Biochemist: What surface of the target does the binder cover?

Structural biologist: A stretch of strands bearing aromatic and aliphatic side chains, bordered by polar loops and a bit of helix. The target is a CBM-cenC domain-containing protein from Hymenobacter, possibly just one domain of it.

Biochemist: The target sequence is: MKNFLWVAALIGLAACSSSDEKKVDANTLTSTSFEEIAGWGVDMGTLSRERAHTGVYALKVDNAHDFSLTYDVVVGQVSPRKIKKINVHGWVFLPSTNTNAILGLQVTDPSQDNKAIWGDGIKMDEAVKDYNKWVEVSKDMEMPAELAPTHHLKMYLWRAGAIDPVYADDLSIQVIE

The starting antibody Fv is: VH: EVQLQQSGPELVQPGASVKISCKTSGYLFPNAIIHWVKQSHGKSLEWIGGIRLDTGETSYKQSFKDKATLTVDKSSSTAYMELNSLTSEDSAVYYCATTKFEYWGQGTLVTVSA VL: DILLTQSPAILSVSPGERVSFSCRASQSVDQKLHWFQQRINGSPRLLIEYIVIKASGIPSRFSGSGSGTDFTLTINSVESEDIADYYCQQTKSLPYTFGSGTKLEIK

The two are predicted to dock like this:
């Protein structure tokens, strides 16, 4: 029937908008298996081949690296509307119970010397109950009321005093309000 | 969940020693640290030192190196702090706390009689 | 040793008011700045870790901010149960140190 072709064509045509440059969900700020790292930078030594949930690469933090590659975007460049709530989702691997690592998020204000004005995170000592395997984690986070288009939203895997290495893969941030 | 149960209050004479216990229950990382913290009357918190439960490895604030001795009994998951050569300046509440200071004992009051 | 200076020593507010606690470090503590609440006759309670991260079970009215050497704990709408002493702590360098504290009072 023409309706099925229309649905498929409309999905494809909506994804063909050159202003969005993507076939992915318009509410996705980032979604990566770390086979591509657009939007992520610094400390390339934290991109590991030792284990991965999907593909070849995952993030790793250990005694040599307190912070992983960091997702860092200017809010106004990735969203035309004020973001009120996001979902953070990913997969993490803890070899043992020796961790207090955090999948951390921060908002910083460059006009105030990059002051951290908001933070949240998925704390692995709370979210992870199974070890030596990949574990799916997810959390909805409310954005600060003072979030402005010039602010930076950052996400990273953070060792935070964990003793064993910690891995993360298949990370995403979705706008949900 | 995690609980730290400290030994009861101590009333002692100058020059004596006391040994305070901190028994942990609930789940802790195998390499958890027990920190010890002093709070004198009307004053802030002062870190004394810490000990790893699995190895007995210690660290101390310099001013406490000759005052406090931290030990651990691995089999009972109990950390100890011994304070020696007590003076009135040692009168305080002493706390134990976990690795990230996320769980605290109830405190042990030590009173050194003049 | 890293000195943490808290100001003011006492904050007196009415219920429902916004209050902010200041902590200044004598040198950079990176992200390793934490906040504790201590009610009268109670043990310290972790509120905020790593400048901005709320500990488990901490109400949404509490928040942290800061960078470099200047840090702030904020209660957006004070409740009577928030009457306590508040301390900042650094865990960047041994010995770990606490601030002098700020007492929150209700008018």
């Amino acid at each position: 029937m023409k309706n099925f072709l229309w649905v498929a064509a409309l999905i494809g045509l909506a994804a063909c908008s050159s202003s969005d440059e993507k076939k992915v969900d318009a509410n996705t700020l980032t979604s990566t298996s770390f086979e591509e790292i657009a939007g992520w930078g610094v400390d390339m030594g934290t991109l590991s081949r030792e284990r991965a949930h999907t593909g070849v690469y995952a993030l790793k933090v250990d005694n040599a690296h307190d912070f992983s590659l960091t997702y860092d975007v200017v809010v106004g460049q990735v969203s035309p509307r004020k973001i009120k709530k996001i979902n953070v989702h990913g997969w993490v691997f803890l070899p043992s119970t020796n961790t207090n690592a955090i999948l951390g998020l921060q908002v910083t204000d460059p006009s105030q010397d990059n002051k951290a004005i908001w933070g949240d995170g998925i704390k692995m000592d709370e979210a992870v109950k199974d070890y030596n395997k990949w574990v799916e984690v997810s959390k909805d986070m409310e954005m600060p009321a003072e979030l402005a288009p010039t602010h930076h939203l950052k996400m990273y895997l953070w060792r935070a005093g964990a003793i064993d290495p910690v891995y993360a893969d298949d990370l995403s941030i979705q706008v949900i309000e | 969940e995690v609980q730290l149960q400290q030994s009861g209050p101590e009333l002692v004479q100058p020059g004596a020693s006391v040994k305070i216990s901190c028994k942990t229950s609930g789940y802790l990382f195998p390499n958890a640290i027990i920190h010890w913290v002093k709070q004198s009357h009307g004053k802030s918190l002062e870190w004394i030192g810490g000990i790893r439960l699995d190895t007995g490895e210690t660290s101390y604030k310099q001013s406490f190196k000759d005052k406090a001795t931290l030990t651990v009994d691995k089999s009972s998951s109990t950390a100890y702090m011994e304070l020696n050569s007590l003076t009135s300046e040692d009168s305080a509440v002493y706390y134990c706390a976990t690795t990230k200071f996320e769980y605290w004992g109830q405190g042990t009051l030590v009173t050194v009689s003049a | 040793d890293i000195l943490l200076t808290q100001s003011p020593a006492i904050l007196s507010v009415s219920p429902g008011e916004r209050v902010s606690f200041s902590c200044r470090a004598s040198q950079s503590v990176d992200q390793k700045l934490h906040w504790f609440q201590q009610r009268i006759n109670g043990s310290p309670r972790l509120l905020i870790e790593y400048i901005v991260i709320k500990a488990s079970g901490i109400p949404s009215r509490f928040s942290g901010s800061g960078s470099g050497t200047d840090f702030t704990l904020t209660i957006n709408s004070v409740e009577s149960e928030d009457i306590a002493d508040y301390y900042c702590q650094q865990t960047k360098s041994l010995p770990y140190t606490f601030g002098s504290g700020t007492k929150l009072e209700i008018k």

I call its heavy and light chains HC and LC, and number each sequentially. What kind of evidence do we have?

Structural biologist: Every structure and binding outcome here is a computational estimate, and none has been measured. The starting design has no reliably predicted pose. Each variant is built on, and compared with, the best design so far, the incumbent.

Biochemist: What happens with LC Glu49Tyr, in the framework, and LC Lys54Asp, in CDR-L2?

Structural biologist: The variant ranks worse, so the start remains the incumbent. Neither design docks convincingly, which leaves no contacts to explain the difference.

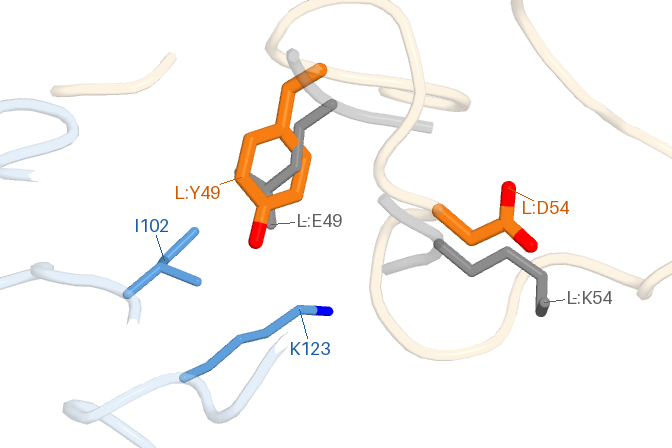
LC Glu49Tyr and Lys54Asp are shown with target Ile102 and Lys123, with old side chains gray, new ones orange and target residues blue. The close-ups each come from a single predicted structure, whose polar contacts are dashed; the discussion ignores those that don't recur across predictions.

Biochemist: And LC Ile53Leu alone, in CDR-L2?

Structural biologist: It comes out far ahead in the prediction and becomes the incumbent. A credible pose appears, with LC Leu53 resting against target Asp120 and Lys123. Leucine branches farther from the backbone than isoleucine does, which may let the loop settle against the target.

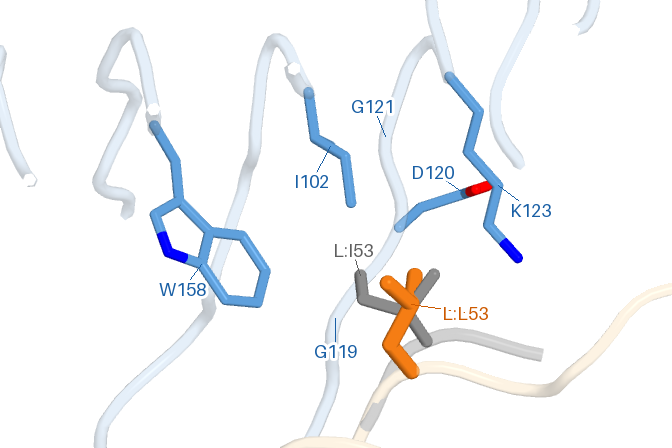
LC Ile53Leu is shown with target Ile102, Gly119, Asp120 and Lys123.

Biochemist: What about LC Val52Tyr with LC Ser56Gln, in the same loop?

Structural biologist: By the model, that variant is far less likely to bind. In the incumbent, LC Val52 fits against target Ala116, Trp118 and Gly119, and LC Ser56 hydrogen-bonds to target Glu126. With both enlarged, the pose becomes uncertain. Crowding is plausible at either site.

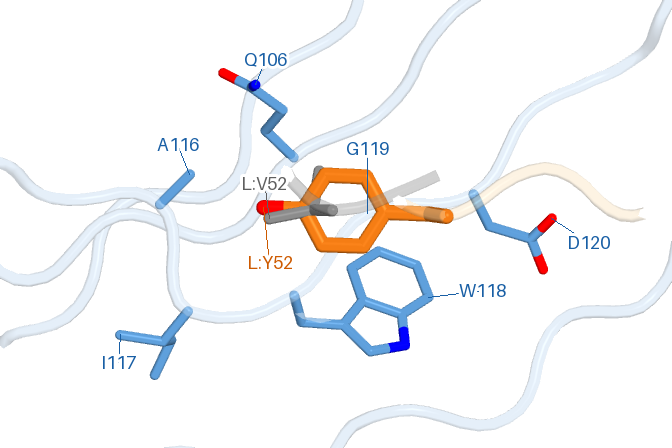
LC Val52Tyr is shown with target Ala116, Trp118 and Gly119.

Biochemist: Suppose LC Val52Tyr comes with LC Lys54Tyr and, in CDR-H1, HC Tyr27Leu.

Structural biologist: This ranks far worse, with no dependable pose. Leucine lacks the hydroxyl of HC Tyr27, a residue that hydrogen-bonds to target Thr97. LC Lys54 bonds to target Lys123 through its backbone, which tyrosine could in principle preserve. Both variants with LC Tyr52 lose the pose, so I suspect its bulk, though it is never tested alone.

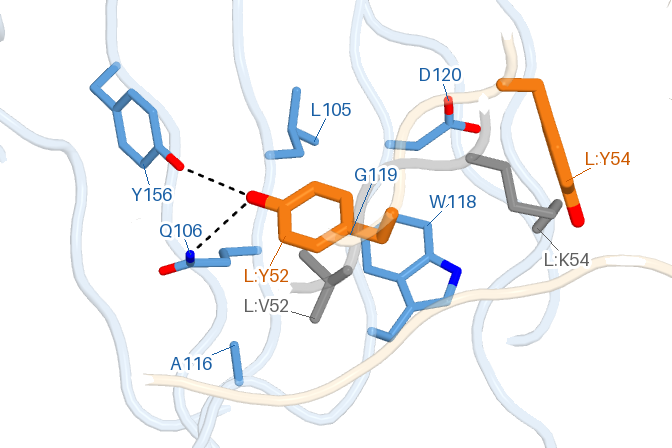
LC Val52Tyr and Lys54Tyr are shown with target Ala116, Trp118, Gly119 and Asp120.

Biochemist: How do HC Tyr27Asp and LC Leu53Asp fare?

Structural biologist: They fall far behind in the prediction, and the docking is unreliable. The HC change removes the ring lying against target Thr97. The LC change puts a carboxylate where leucine meets target Asp120, so repulsion may contribute.

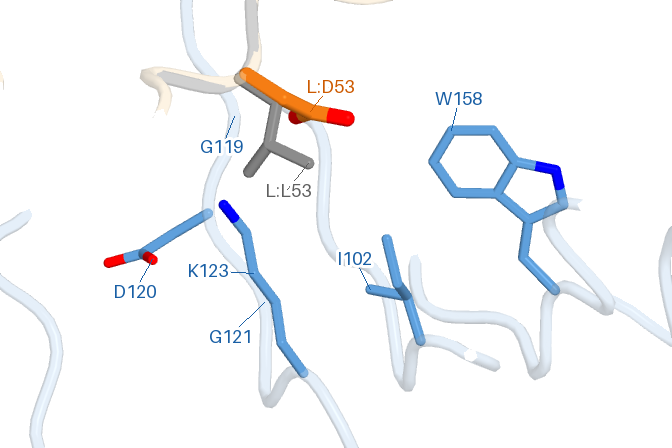
LC Leu53Asp is laid onto the earlier design's pose, with target Ile102, Asp120 and Lys123.

Biochemist: What of three CDR-L2 changes, LC Tyr50Leu, Leu53Ile and Ser56Trp?

Structural biologist: The variant ranks far worse and cannot be placed with confidence. It alters the contacts of LC Tyr50 with target Trp158, LC Leu53 with target Asp120 and Lys123, and LC Ser56 with target Glu126. Restoring the isoleucine of the unposed starting design could be enough, so this says little about the other two changes.

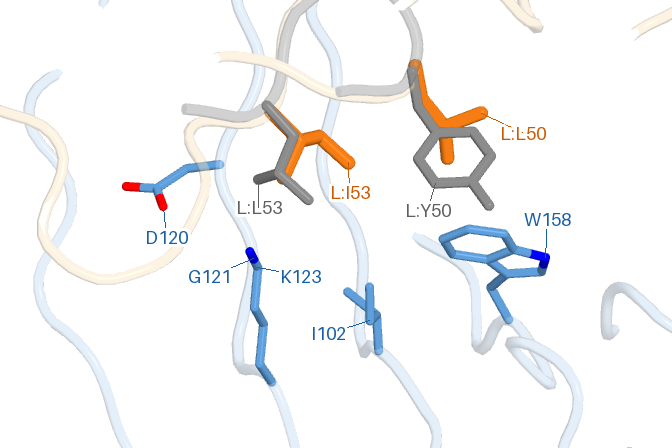
LC Leu53Ile and Tyr50Leu are shown with target Asp120, Lys123 and Trp158.

Biochemist: And HC Phe29Leu in CDR-H1, with LC Tyr50Trp and Leu53Arg?

Structural biologist: Binding is far less likely by the model, and no clear pose survives. In the incumbent, HC Phe29 lies along the target loop from Thr97 to Asn100. Leucine offers that loop less surface, tryptophan may crowd target Trp158, and arginine brings positive charge near target Lys123. Their effects cannot be separated.

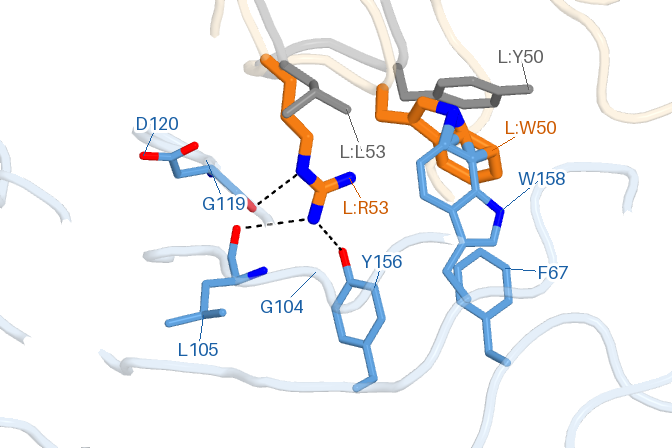
LC Leu53Arg and Tyr50Trp are shown with target Phe67, Asp120, Tyr156 and Trp158.

Biochemist: What about LC Gln31Met, in CDR-L1, with LC Tyr50Leu?

Structural biologist: The pair comes out ahead in the prediction, and both join the incumbent. LC residue 31 trades a hydrogen bond to target Gln106 for packing against target Phe67 and Tyr156. LC Leu50 touches both of those rings as well as Trp158, the tyrosine's only partner. Flexible nonpolar side chains seem to suit this aromatic patch, though neither change is isolated.

Elsewhere, LC Lys32 gains a salt bridge to target Asp66, LC Glu49 meets target Trp158, and HC Lys100 meets target Ala160, while HC Tyr27 loses its hydrogen bonds to target Thr97.

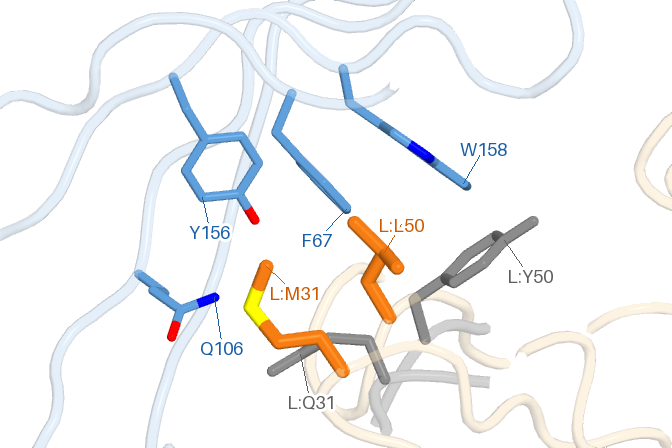
LC Tyr50Leu and Gln31Met are shown with target Phe67, Gln106, Tyr156 and Trp158.

Biochemist: How does HC Tyr103His, in CDR-H3, do with LC Leu53Tyr?

Structural biologist: It ranks worse. HC residue 103 has no stable target contact in either form. LC Tyr53 keeps the leucine's current contacts with target Gly119 and Asp120, reaches Gly104 and Leu105, and hydrogen-bonds to Gln106, Tyr156 and the Leu105 backbone. However, LC Met31 leaves target Phe67 and HC Lys100 leaves target Ala160. The ring may shift the docking, or the histidine may act indirectly. Extra local contacts do not guarantee a better design.

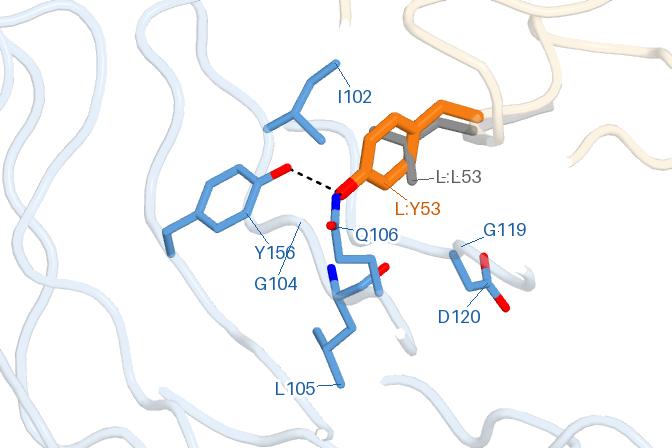
LC Leu53Tyr is shown with target Leu105, Gln106, Gly119, Asp120 and Tyr156.

Biochemist: And HC Asn31Ser in CDR-H1, with HC Thr99Ser and Glu102Met in CDR-H3?

Structural biologist: That variant comes out behind in the prediction. HC Asn31 sits against target Asn98 and Ile163, whereas serine only grazes Ile163. HC residue 99 loses target Gly161 along with its methyl group, and methionine cannot keep the hydrogen bond from HC Glu102 to target Asn100. All three loosen contact with the target loops, which probably explains the drop.

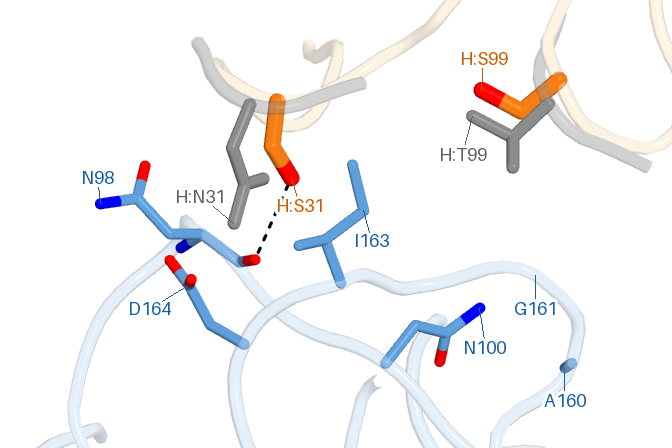
HC Asn31Ser and Thr99Ser are shown with target Asn98, Gly161 and Ile163.

Biochemist: What do HC Phe29Arg and Asn31Tyr do?

Structural biologist: By the model they make binding more likely, and both are carried forward. HC residue 29 leaves target Thr97, Asn98 and Thr99 and lies against target Asp125, where a positive charge may be welcome, though no salt bridge is predicted. HC Tyr31 loses the asparagine's contacts and makes no lasting new ones. The contacts explain this gain poorly.

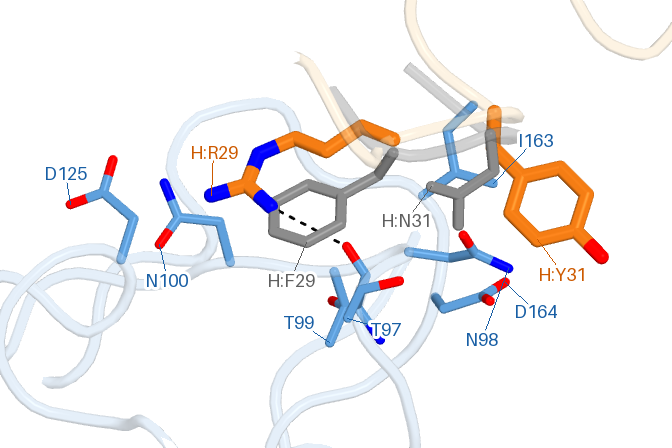
HC Phe29Arg and Asn31Tyr are shown with target Thr97, Asn98, Asp125 and Ile163.

Biochemist: What about HC Pro30Arg and Tyr31Asn, with LC Lys54Arg?

Structural biologist: This ranks better and takes over as the incumbent. HC Pro30 only touches target Asn98, whereas Arg30 hydrogen-bonds to it through the backbone, perhaps because replacing proline frees an amide NH. The restored HC Asn31 bonds to target Asp164 and the Asn98 backbone. LC Arg54 keeps the backbone bond to target Lys123. HC Leu28 now meets target Thr97, and HC Arg29 meets Asn98. The polar network is a plausible cause, but the changes share the credit.

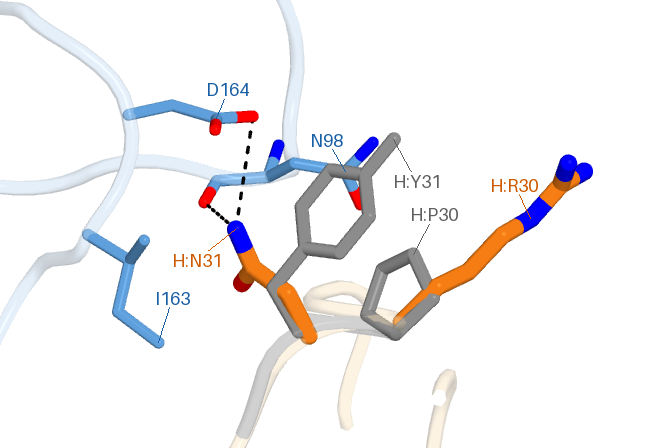
HC Tyr31Asn and Pro30Arg are shown with target Asn98, Ile163 and Asp164.

Biochemist: And HC Arg29Ser, HC Arg52Ala in CDR-H2, and LC Leu50Ile?

Structural biologist: The prediction puts that variant far behind. HC Ser29 merely brushes target Thr97 and Asn98, HC Ala52 loses the arginine's contact with target Ile163, and LC Ile50 keeps target Tyr156 and Trp158 but misses Phe67. HC Arg30 and Asn31 also lose their bonds to target Asn98. A few new contacts form elsewhere, apparently without making up for the lost reach.

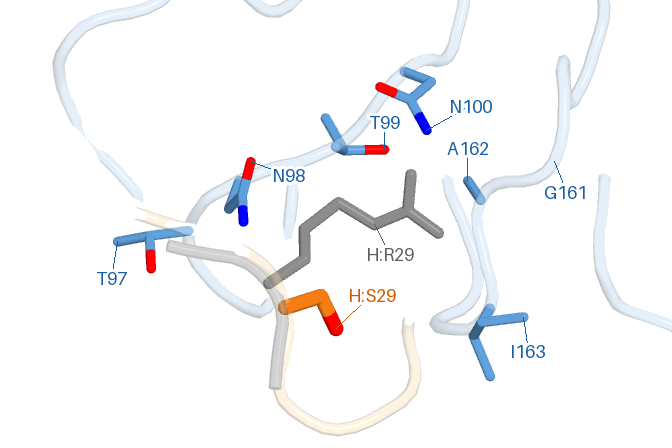
HC Arg29Ser is shown with target Thr97, Asn98 and Thr99.

Biochemist: What about LC Ser56Asp alone?

Structural biologist: It ranks far worse. The serine's hydrogen bond to target Glu126 gives way to two negative charges close together. Other contacts shift too, but with only one change, repulsion and the lost bond are the likeliest explanation.

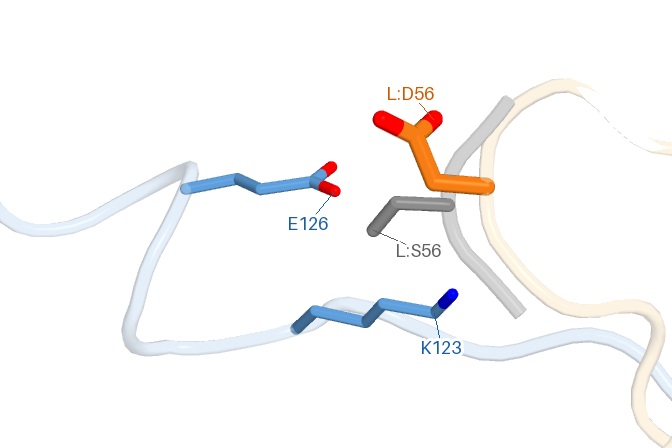
LC Ser56Asp is shown with target Lys123 and Glu126.

Biochemist: Which design is best overall?

Structural biologist: The one carrying HC Phe29Arg and Pro30Arg with LC Gln31Met, Tyr50Leu, Ile53Leu and Lys54Arg. It ranks far better than the start, and its interface is predicted with confidence.

Its sequence is: VH: EVQLQQSGPELVQPGASVKISCKTSGYLRRNAIIHWVKQSHGKSLEWIGGIRLDTGETSYKQSFKDKATLTVDKSSSTAYMELNSLTSEDSAVYYCATTKFEYWGQGTLVTVSA VL: DILLTQSPAILSVSPGERVSFSCRASQSVDMKLHWFQQRINGSPRLLIELIVLRASGIPSRFSGSGSGTDFTLTINSVESEDIADYYCQQTKSLPYTFGSGTKLEIK

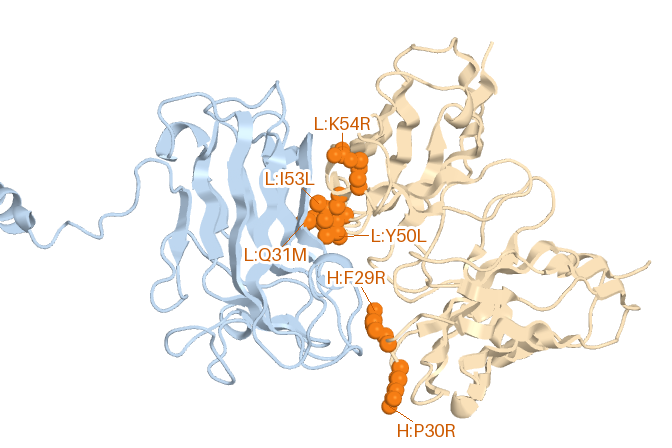
The final complex is shown with the target pale blue, the binder pale orange and side chains that differ from the start as orange spheres.

Biochemist: So what does this target want from a binder?

Structural biologist: The predictions favor a close-fitting CDR-L2, most clearly leucine at LC 53 against target Gly119 and Asp120, and a small hydrogen-bond donor at LC 56 facing target Glu126. Compact LC Val52 lies on target Ala116, Trp118 and Gly119. Nonpolar LC Met31 and Leu50 cover the patch of target Phe67, Tyr156 and Trp158, with LC Lys32 pairing with target Asp66.

On the HC side, they favor Arg29, Arg30 and Asn31 around target Asn98 and Asp164, and side chains at HC 52, 99 and 100 large enough to reach target Ile163, Gly161 and Ala160.

They argue against isoleucine at LC 53 and an acid at LC 56. More tentatively, since these changes come in combinations, avoid charge or tyrosine at LC 53, bulk at LC 52, and shortening the HC side chains that meet the target's loops.